# Mutational analysis of a minibinder against a sigma-70 region 4 protein

The target is an RNA polymerase sigma-70 region 4 domain-containing protein from an Acidimicrobiales bacterium.

Target sequence: MDRQHEDAIAAIERTIEASQALRAQLRSGEAIGRKMIKKLEDGVPISGSVEAAGAVASDLRQNTNYVLAEFEHRRHEMRMAFIGPSLDEGMSIGEIGRSLGVSRQLAARLAKEAHGGSPAETG

Starting binder: SEDEEKLKSLLKEVEEVVAEFEEGKLTKKEAISKLNSITDRTLEVQEGSGDDLKVGFIANNLVPYIAKVIAAISDSPLN

The two are predicted to dock like this:
């Protein structure tokens, strides 16, 4: 198996791991929600939760934002690992856009980045 | 509490997996598999702790910490 295939497989594996982490974080948030429902059903006053809820809401948001950003980052790396070799093998920017479900303009930007360019300042 | 102690033990297990990986005793795949198992067990403790919000919050911090460790191992130049 050549290096481009190995790199693409590794990028997919990293994306899967990030997806699993996101699922785990969302499952944890659901469990917290169920605990809060049970306390409210047992009569704990809403006001009694406000201070704890404020600190907790910030942590929950930060934790979820981290795993979501990691997933988005790995998905972007996976796109790069496919776009570069696809261009080298003769796929057009239009074909890449249709295959990825993105606009032609976005596909062109991704193609430029895959060939070592930084995201251009010009649109 | 007993569930809090379980979460402390799971955190210790995460640290042990990292050490074994850095010592070359585990491959990336083996280390990540063990870490995913620890994540599942963390979620089981959280889900089994009734309405204990403190346990819930500790677990909710542990899960993304394990995710950070997995990402770091995935990016490591080691095998």

All structures and outcomes here are computed predictions, and none has been tested by experiment.

1. Lys29Ser + Leu53Arg is predicted to weaken binding relative to the starting binder, which remains the template (the best design so far). Lys29 has no lasting contact, but Leu53, in the binder's third helix, rests against target Lys35, Met36 and Lys39. The variant cannot be placed reliably, perhaps because arginine brings positive charge between two lysines.

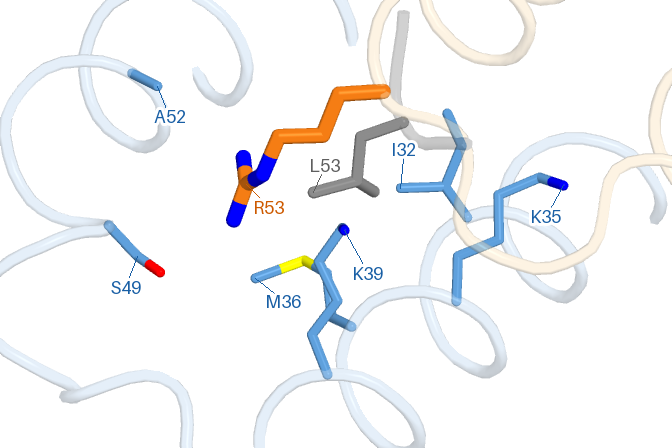
Leu53Arg, overlaid on the template's pose near target Lys35, Met36 and Lys39, with the old side chain gray, the new one orange and target residues blue. Here and below, any dashes link polar atoms that lie close in one sampled model; only those that persist from model to model count as bonds in the text.

2. Leu43Thr + Ile70Gln + Ala71Leu is expected to hurt greatly and is discarded. Leu43, in the binder's second helix, covers target Ala24, Arg27 and Ser28, while the other two residues only graze the target. Threonine may cover this patch poorly, but no dependable pose emerges to test that idea.

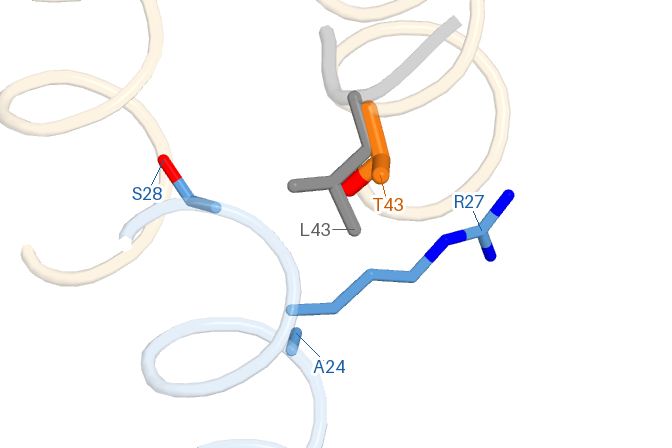
Leu43Thr with target Ala24, Arg27 and Ser28.

3. Leu43Asp + Glu47Arg + Asn61Leu + Ser74Gly is predicted to weaken binding, so the template stands. The variant's placement is uncertain. Charge reversal is one plausible cause, since binder Glu47 forms a salt bridge with target Arg27. Leucine at 61 also cannot supply the side-chain hydrogen bond that asparagine makes to target Asn63.

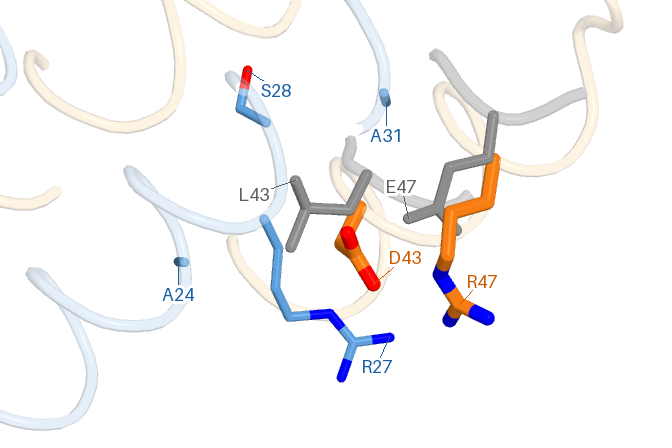
Leu43Asp + Glu47Arg with target Ala24, Arg27, Ser28 and Ala31.

4. Gly50Ala + Asn61His + Lys68Arg is expected to hurt and is dropped. Binder positions 50 and 68 keep their contacts with target Lys35 and Tyr66, respectively. His61 leans on target Asp59 but gives up the hydrogen bond to Asn63, and binder Asp51 loses its salt bridge to target Lys39. Either polar loss could contribute.

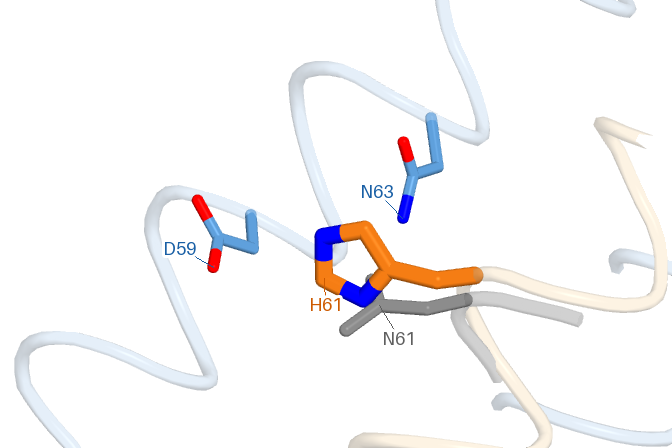
Asn61His with target Asp59 and Asn63.

5. With Asp51His + Ala59Leu + Asn60Gln + Ser74Tyr, binding is predicted to weaken sharply, and the template is retained. Binder Asn60 hydrogen-bonds to target Gln25, Ser28 and Asn63, a network that a longer amide might not fit. His51 also removes the negative charge facing target Lys39. Without a trustworthy pose, these effects cannot be separated.

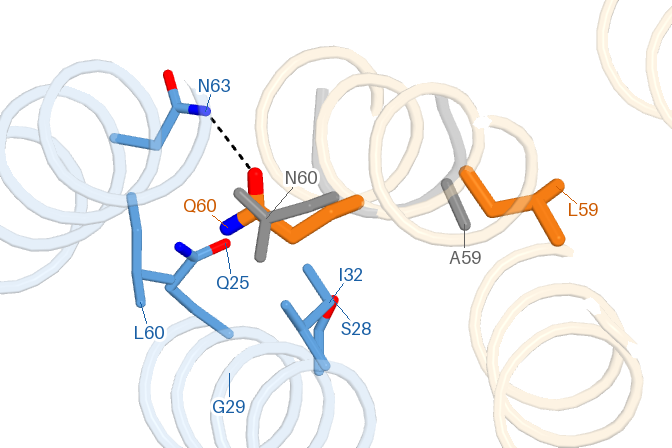
Asn60Gln + Ala59Leu with target Gln25, Ser28, Ile32, Leu60 and Asn63.

6. Asn36Gln + Leu43Asn is predicted to strengthen binding greatly and becomes the template. Asn36 hydrogen-bonds to target Glu17, whereas the longer Gln36 reaches Gln20. Asn43 stays against target Arg27 and Ser28 and adds a hydrogen bond to the Ala24 backbone. Elsewhere, binder Lys29 gains a salt bridge to target Glu13, while binder Gln46 loses its bond to the target's Ser28 backbone. The second helix may be better seated overall, though neither mutation is tested alone.

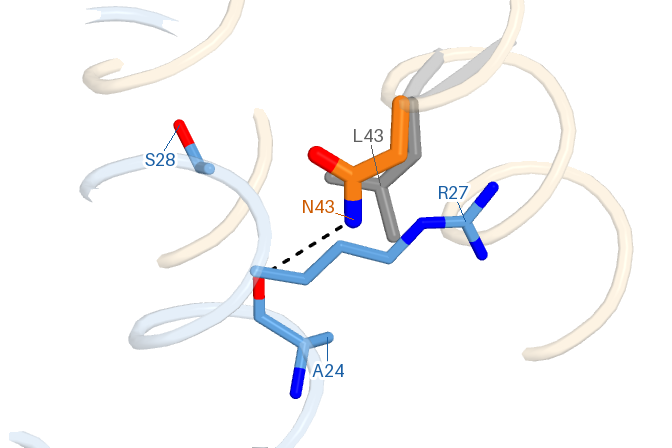
Leu43Asn with target Ala24, Arg27 and Ser28.

7. Lys12Ala + Ile70Val leaves predicted binding essentially unchanged and is not adopted. Position 12, in the binder's first helix, makes no sustained contact with either side chain. Val70 settles against target Glu17, which isoleucine only brushes, but this brings no evident benefit.

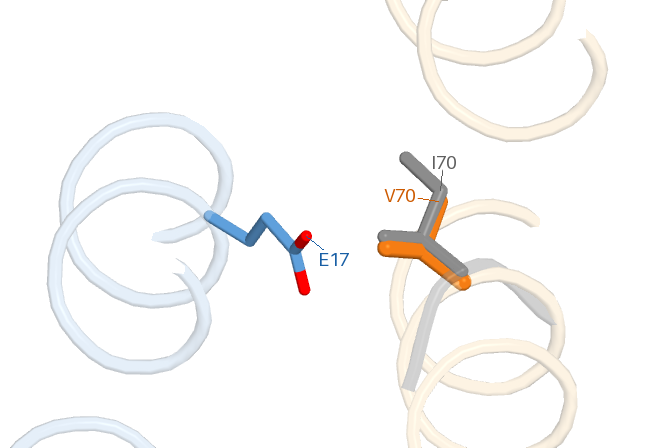
Ile70Val with target Glu17.

8. Gly56Ala + Pro64Asn + Ile70Val is expected to help and is carried forward. Binder Pro64 lies against target Gln25 and Asn63. Asn64 keeps both contacts and adds hydrogen bonds to Gln25 and the Asn63 backbone, and binder Gln46 regains its bond to the target's Ser28 backbone. Ala56 and Val70 remain marginal contacts. The new amide is a plausible contributor, although replacing glycine and proline may also steady the third helix.

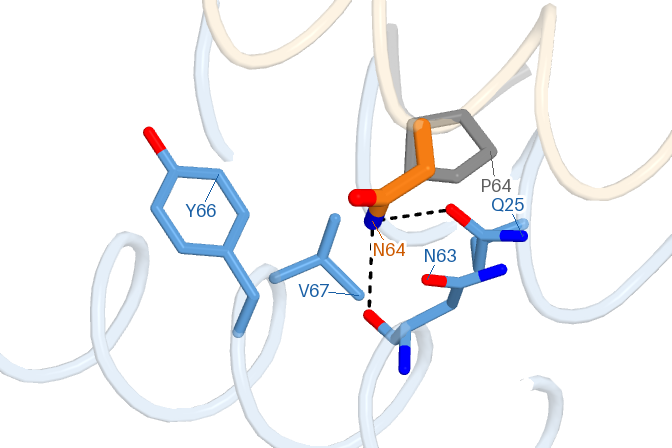
Pro64Asn with target Gln25, Asn63, Tyr66 and Val67.

9. Glu15Asp + Ala19Lys + Leu53Tyr + Phe57Gln is predicted to strengthen binding, giving a new template. Positions 15 and 19 do not engage the target. Leu53 by now contacts only target Lys39, whereas the tyrosine ring spreads across Lys35, Met36, Lys39, Ala52, Ala53 and Val56. Gln57 keeps phenylalanine's contact with target Val56 and adds a hydrogen bond to Asp59, which binder Asn61 now also bonds. Broader packing and a better-satisfied carboxylate may share the credit.

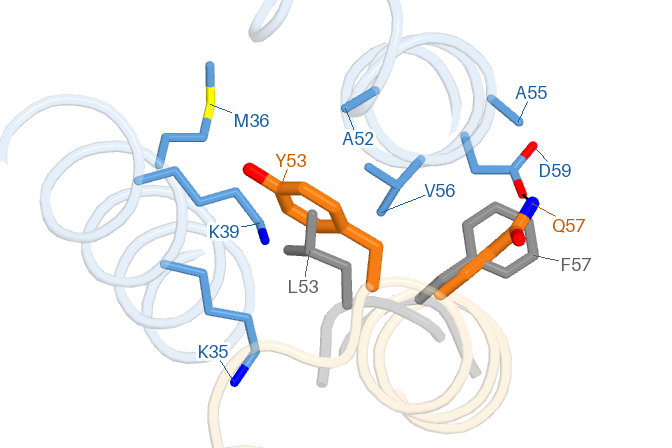
Leu53Tyr + Phe57Gln with target Lys35, Met36, Lys39, Ala52, Val56 and Asp59.

10. Tyr53Phe + Ala56Leu + Val63Leu + Asp75Tyr is expected to hurt badly and is rejected. Phe53 retains tyrosine's contacts except target Met36, Leu56 adds target Ile32, and Leu63 loses target Gln25. Tyr75 trades salt bridges with target Arg14 and Arg74 for contact with Arg14 and a hydrogen bond to Glu77. Binder Gln46 also loses hydrogen bonds. The missing charge pairs may matter, as may extra bulk between the helices.

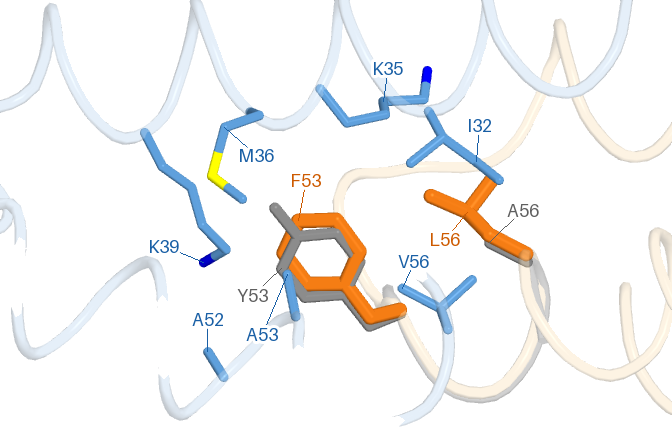
Tyr53Phe + Ala56Leu with target Ile32, Lys35, Met36, Lys39 and Val56.

11. Much weaker binding is predicted for Tyr53Arg + Asn61Ala + Ala71Pro, which is set aside. No convincing pose is found. As in step 1, arginine would face target Lys35 and Lys39. Alanine also removes binder Asn61's hydrogen bonds to target Asp59 and Asn63, and proline could distort the third helix.

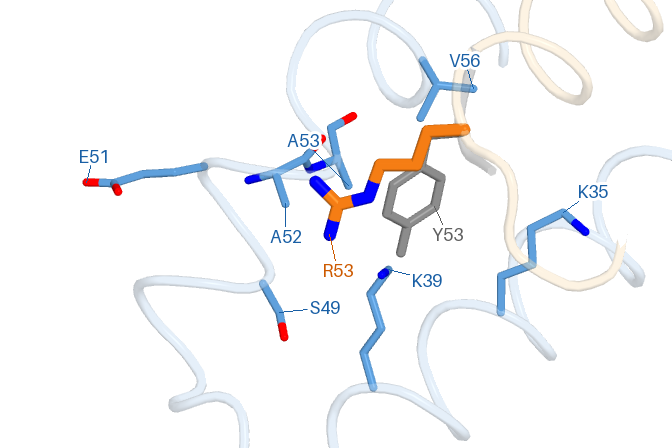
Tyr53Arg, overlaid on the template's pose near target Lys35, Lys39, Ala52 and Val56.

12. Gln46Ser + Ser49Asp + Asn60Ser + Asn64Gln is predicted to weaken binding and is not kept. Ser46 no longer reaches target Ser28 or Ala31, and Asp49, in the binder's loop, loses serine's hydrogen bond to target Lys35. Ser60 preserves the polar network but leaves target Ile32 and Leu60. Gln64 gains contact with target Tyr66 while shedding side-chain hydrogen bonds. A new salt bridge from binder Asp40 to target Arg27 apparently fails to compensate.

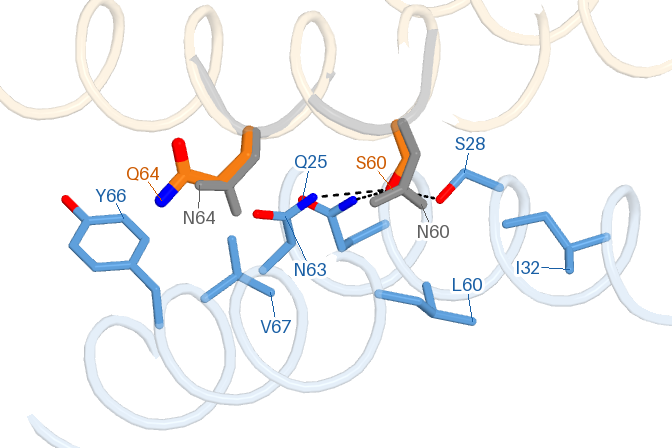
Asn60Ser + Asn64Gln with target Gln25, Ser28, Ile32, Leu60, Asn63 and Tyr66.

13. Glu30Gln + Lys34Leu + Asn43Leu + Ile73Val is expected to make little difference, and the template stays. Of these positions, only 43 touches the target. The restored leucine covers target Ala24, Arg27 and Ser28 without asparagine's hydrogen bond. That bond therefore seems dispensable here, hinting that the gain in step 6 owes something to binder Gln36.

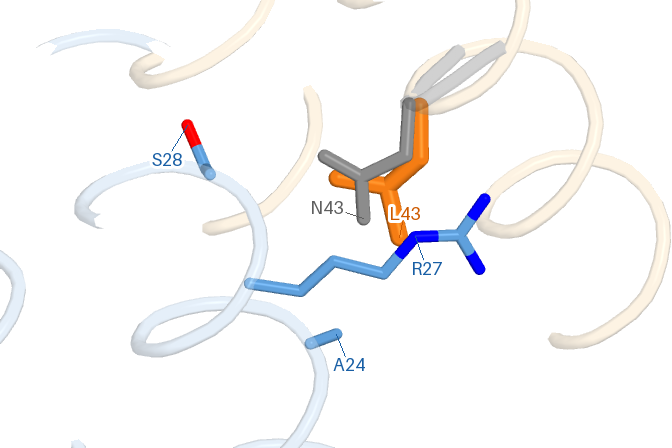
Asn43Leu with target Ala24, Arg27 and Ser28.

14. Glu47Asp + Asn64Phe is expected to hurt and is abandoned. Asp47 keeps the salt bridge to target Arg27 and adds another to Arg34. Phe64 lies against target Asn63, Tyr66 and Val67, but cannot make asparagine's side-chain hydrogen bonds. As in step 12, reaching Tyr66 seems a poor exchange for those bonds.

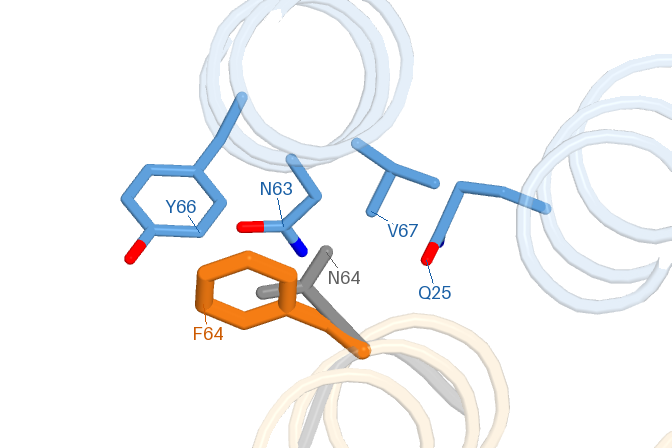
Asn64Phe with target Gln25, Asn63, Tyr66 and Val67.

15. Predicted binding holds about level with Gln46Ala + Tyr53Leu + Ile66Leu + Leu78Lys, which does not displace the template. Binder positions 66 and 78 make no persistent contact. Ala46 keeps only the backbone hydrogen bond to target Lys35, while Leu53 meets target Ile32, Met36, Lys39 and Val56. Neither the glutamine nor the aromatic ring appears essential in this combination, which points to a role for binder Gln57 in step 9.

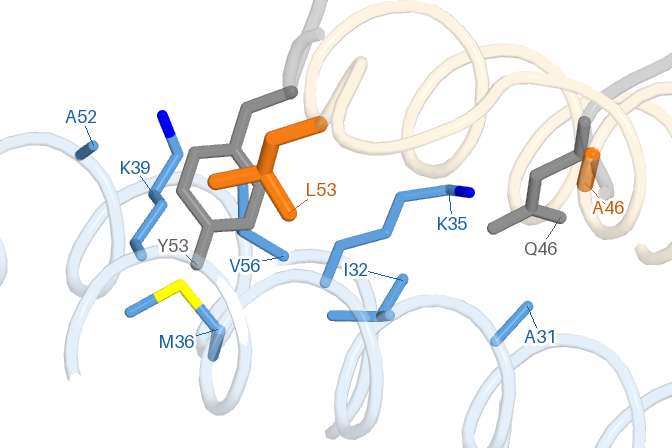
Tyr53Leu + Gln46Ala with target Ala31, Ile32, Lys35, Met36, Lys39 and Val56.

16. Asp40His + Glu47Ser + Asn64His is predicted to weaken binding severely and is discarded. The variant has no well-defined pose. It removes two acids near target Arg27, including that residue's salt-bridge partner, and puts a ring in place of the amide that bonds target Gln25 and Asn63. Either change could be responsible.

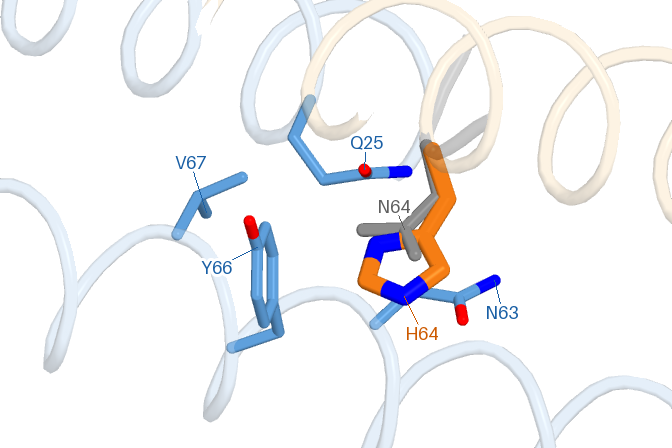
Asn64His, overlaid on the template's pose near target Gln25, Asn63, Tyr66 and Val67.

The best design is the template from step 9, which carries the mutations of steps 6, 8 and 9. Its interface is modelled with confidence, and it is predicted to bind far more strongly than the starting binder.

Final binder: SEDEEKLKSLLKEVDEVVKEFEEGKLTKKEAISKLQSITDRTNEVQEGSGDDYKVAQIANNLVNYIAKVVAAISDSPLN

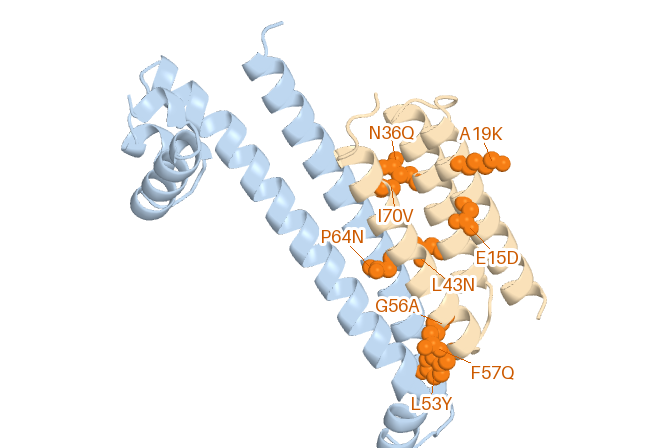
The final complex, with the target pale blue, the binder pale orange and side chains that differ from the start shown as orange spheres.

The predictions favor a binder whose second and third helices meet this target with well-placed amides, although every inference rests on grouped mutations. Binder Asn60 and Asn64 serve the polar patch around target Gln25, Ser28 and Asn63. Binder Gln57 and Asn61 pair with target Asp59, and binder Gln36 reaches target Gln20. Position 53 suits an uncharged, sizeable side chain, tyrosine or leucine, over target Met36 and Lys39. Position 43 accepts asparagine or leucine against target Arg27 and Ser28. Complementary charges complete the interface: binder Glu47 with target Arg27, binder Asp75 with target Arg14 and Arg74, and binder Lys29 with target Glu13.

The predictions disfavor combinations that put arginine at binder position 53, remove the acid at 47 or 75, replace Asn60 or Asn61, or enlarge Asn64. Extra contact area alone is a poor guide, especially when it costs hydrogen bonds or salt bridges.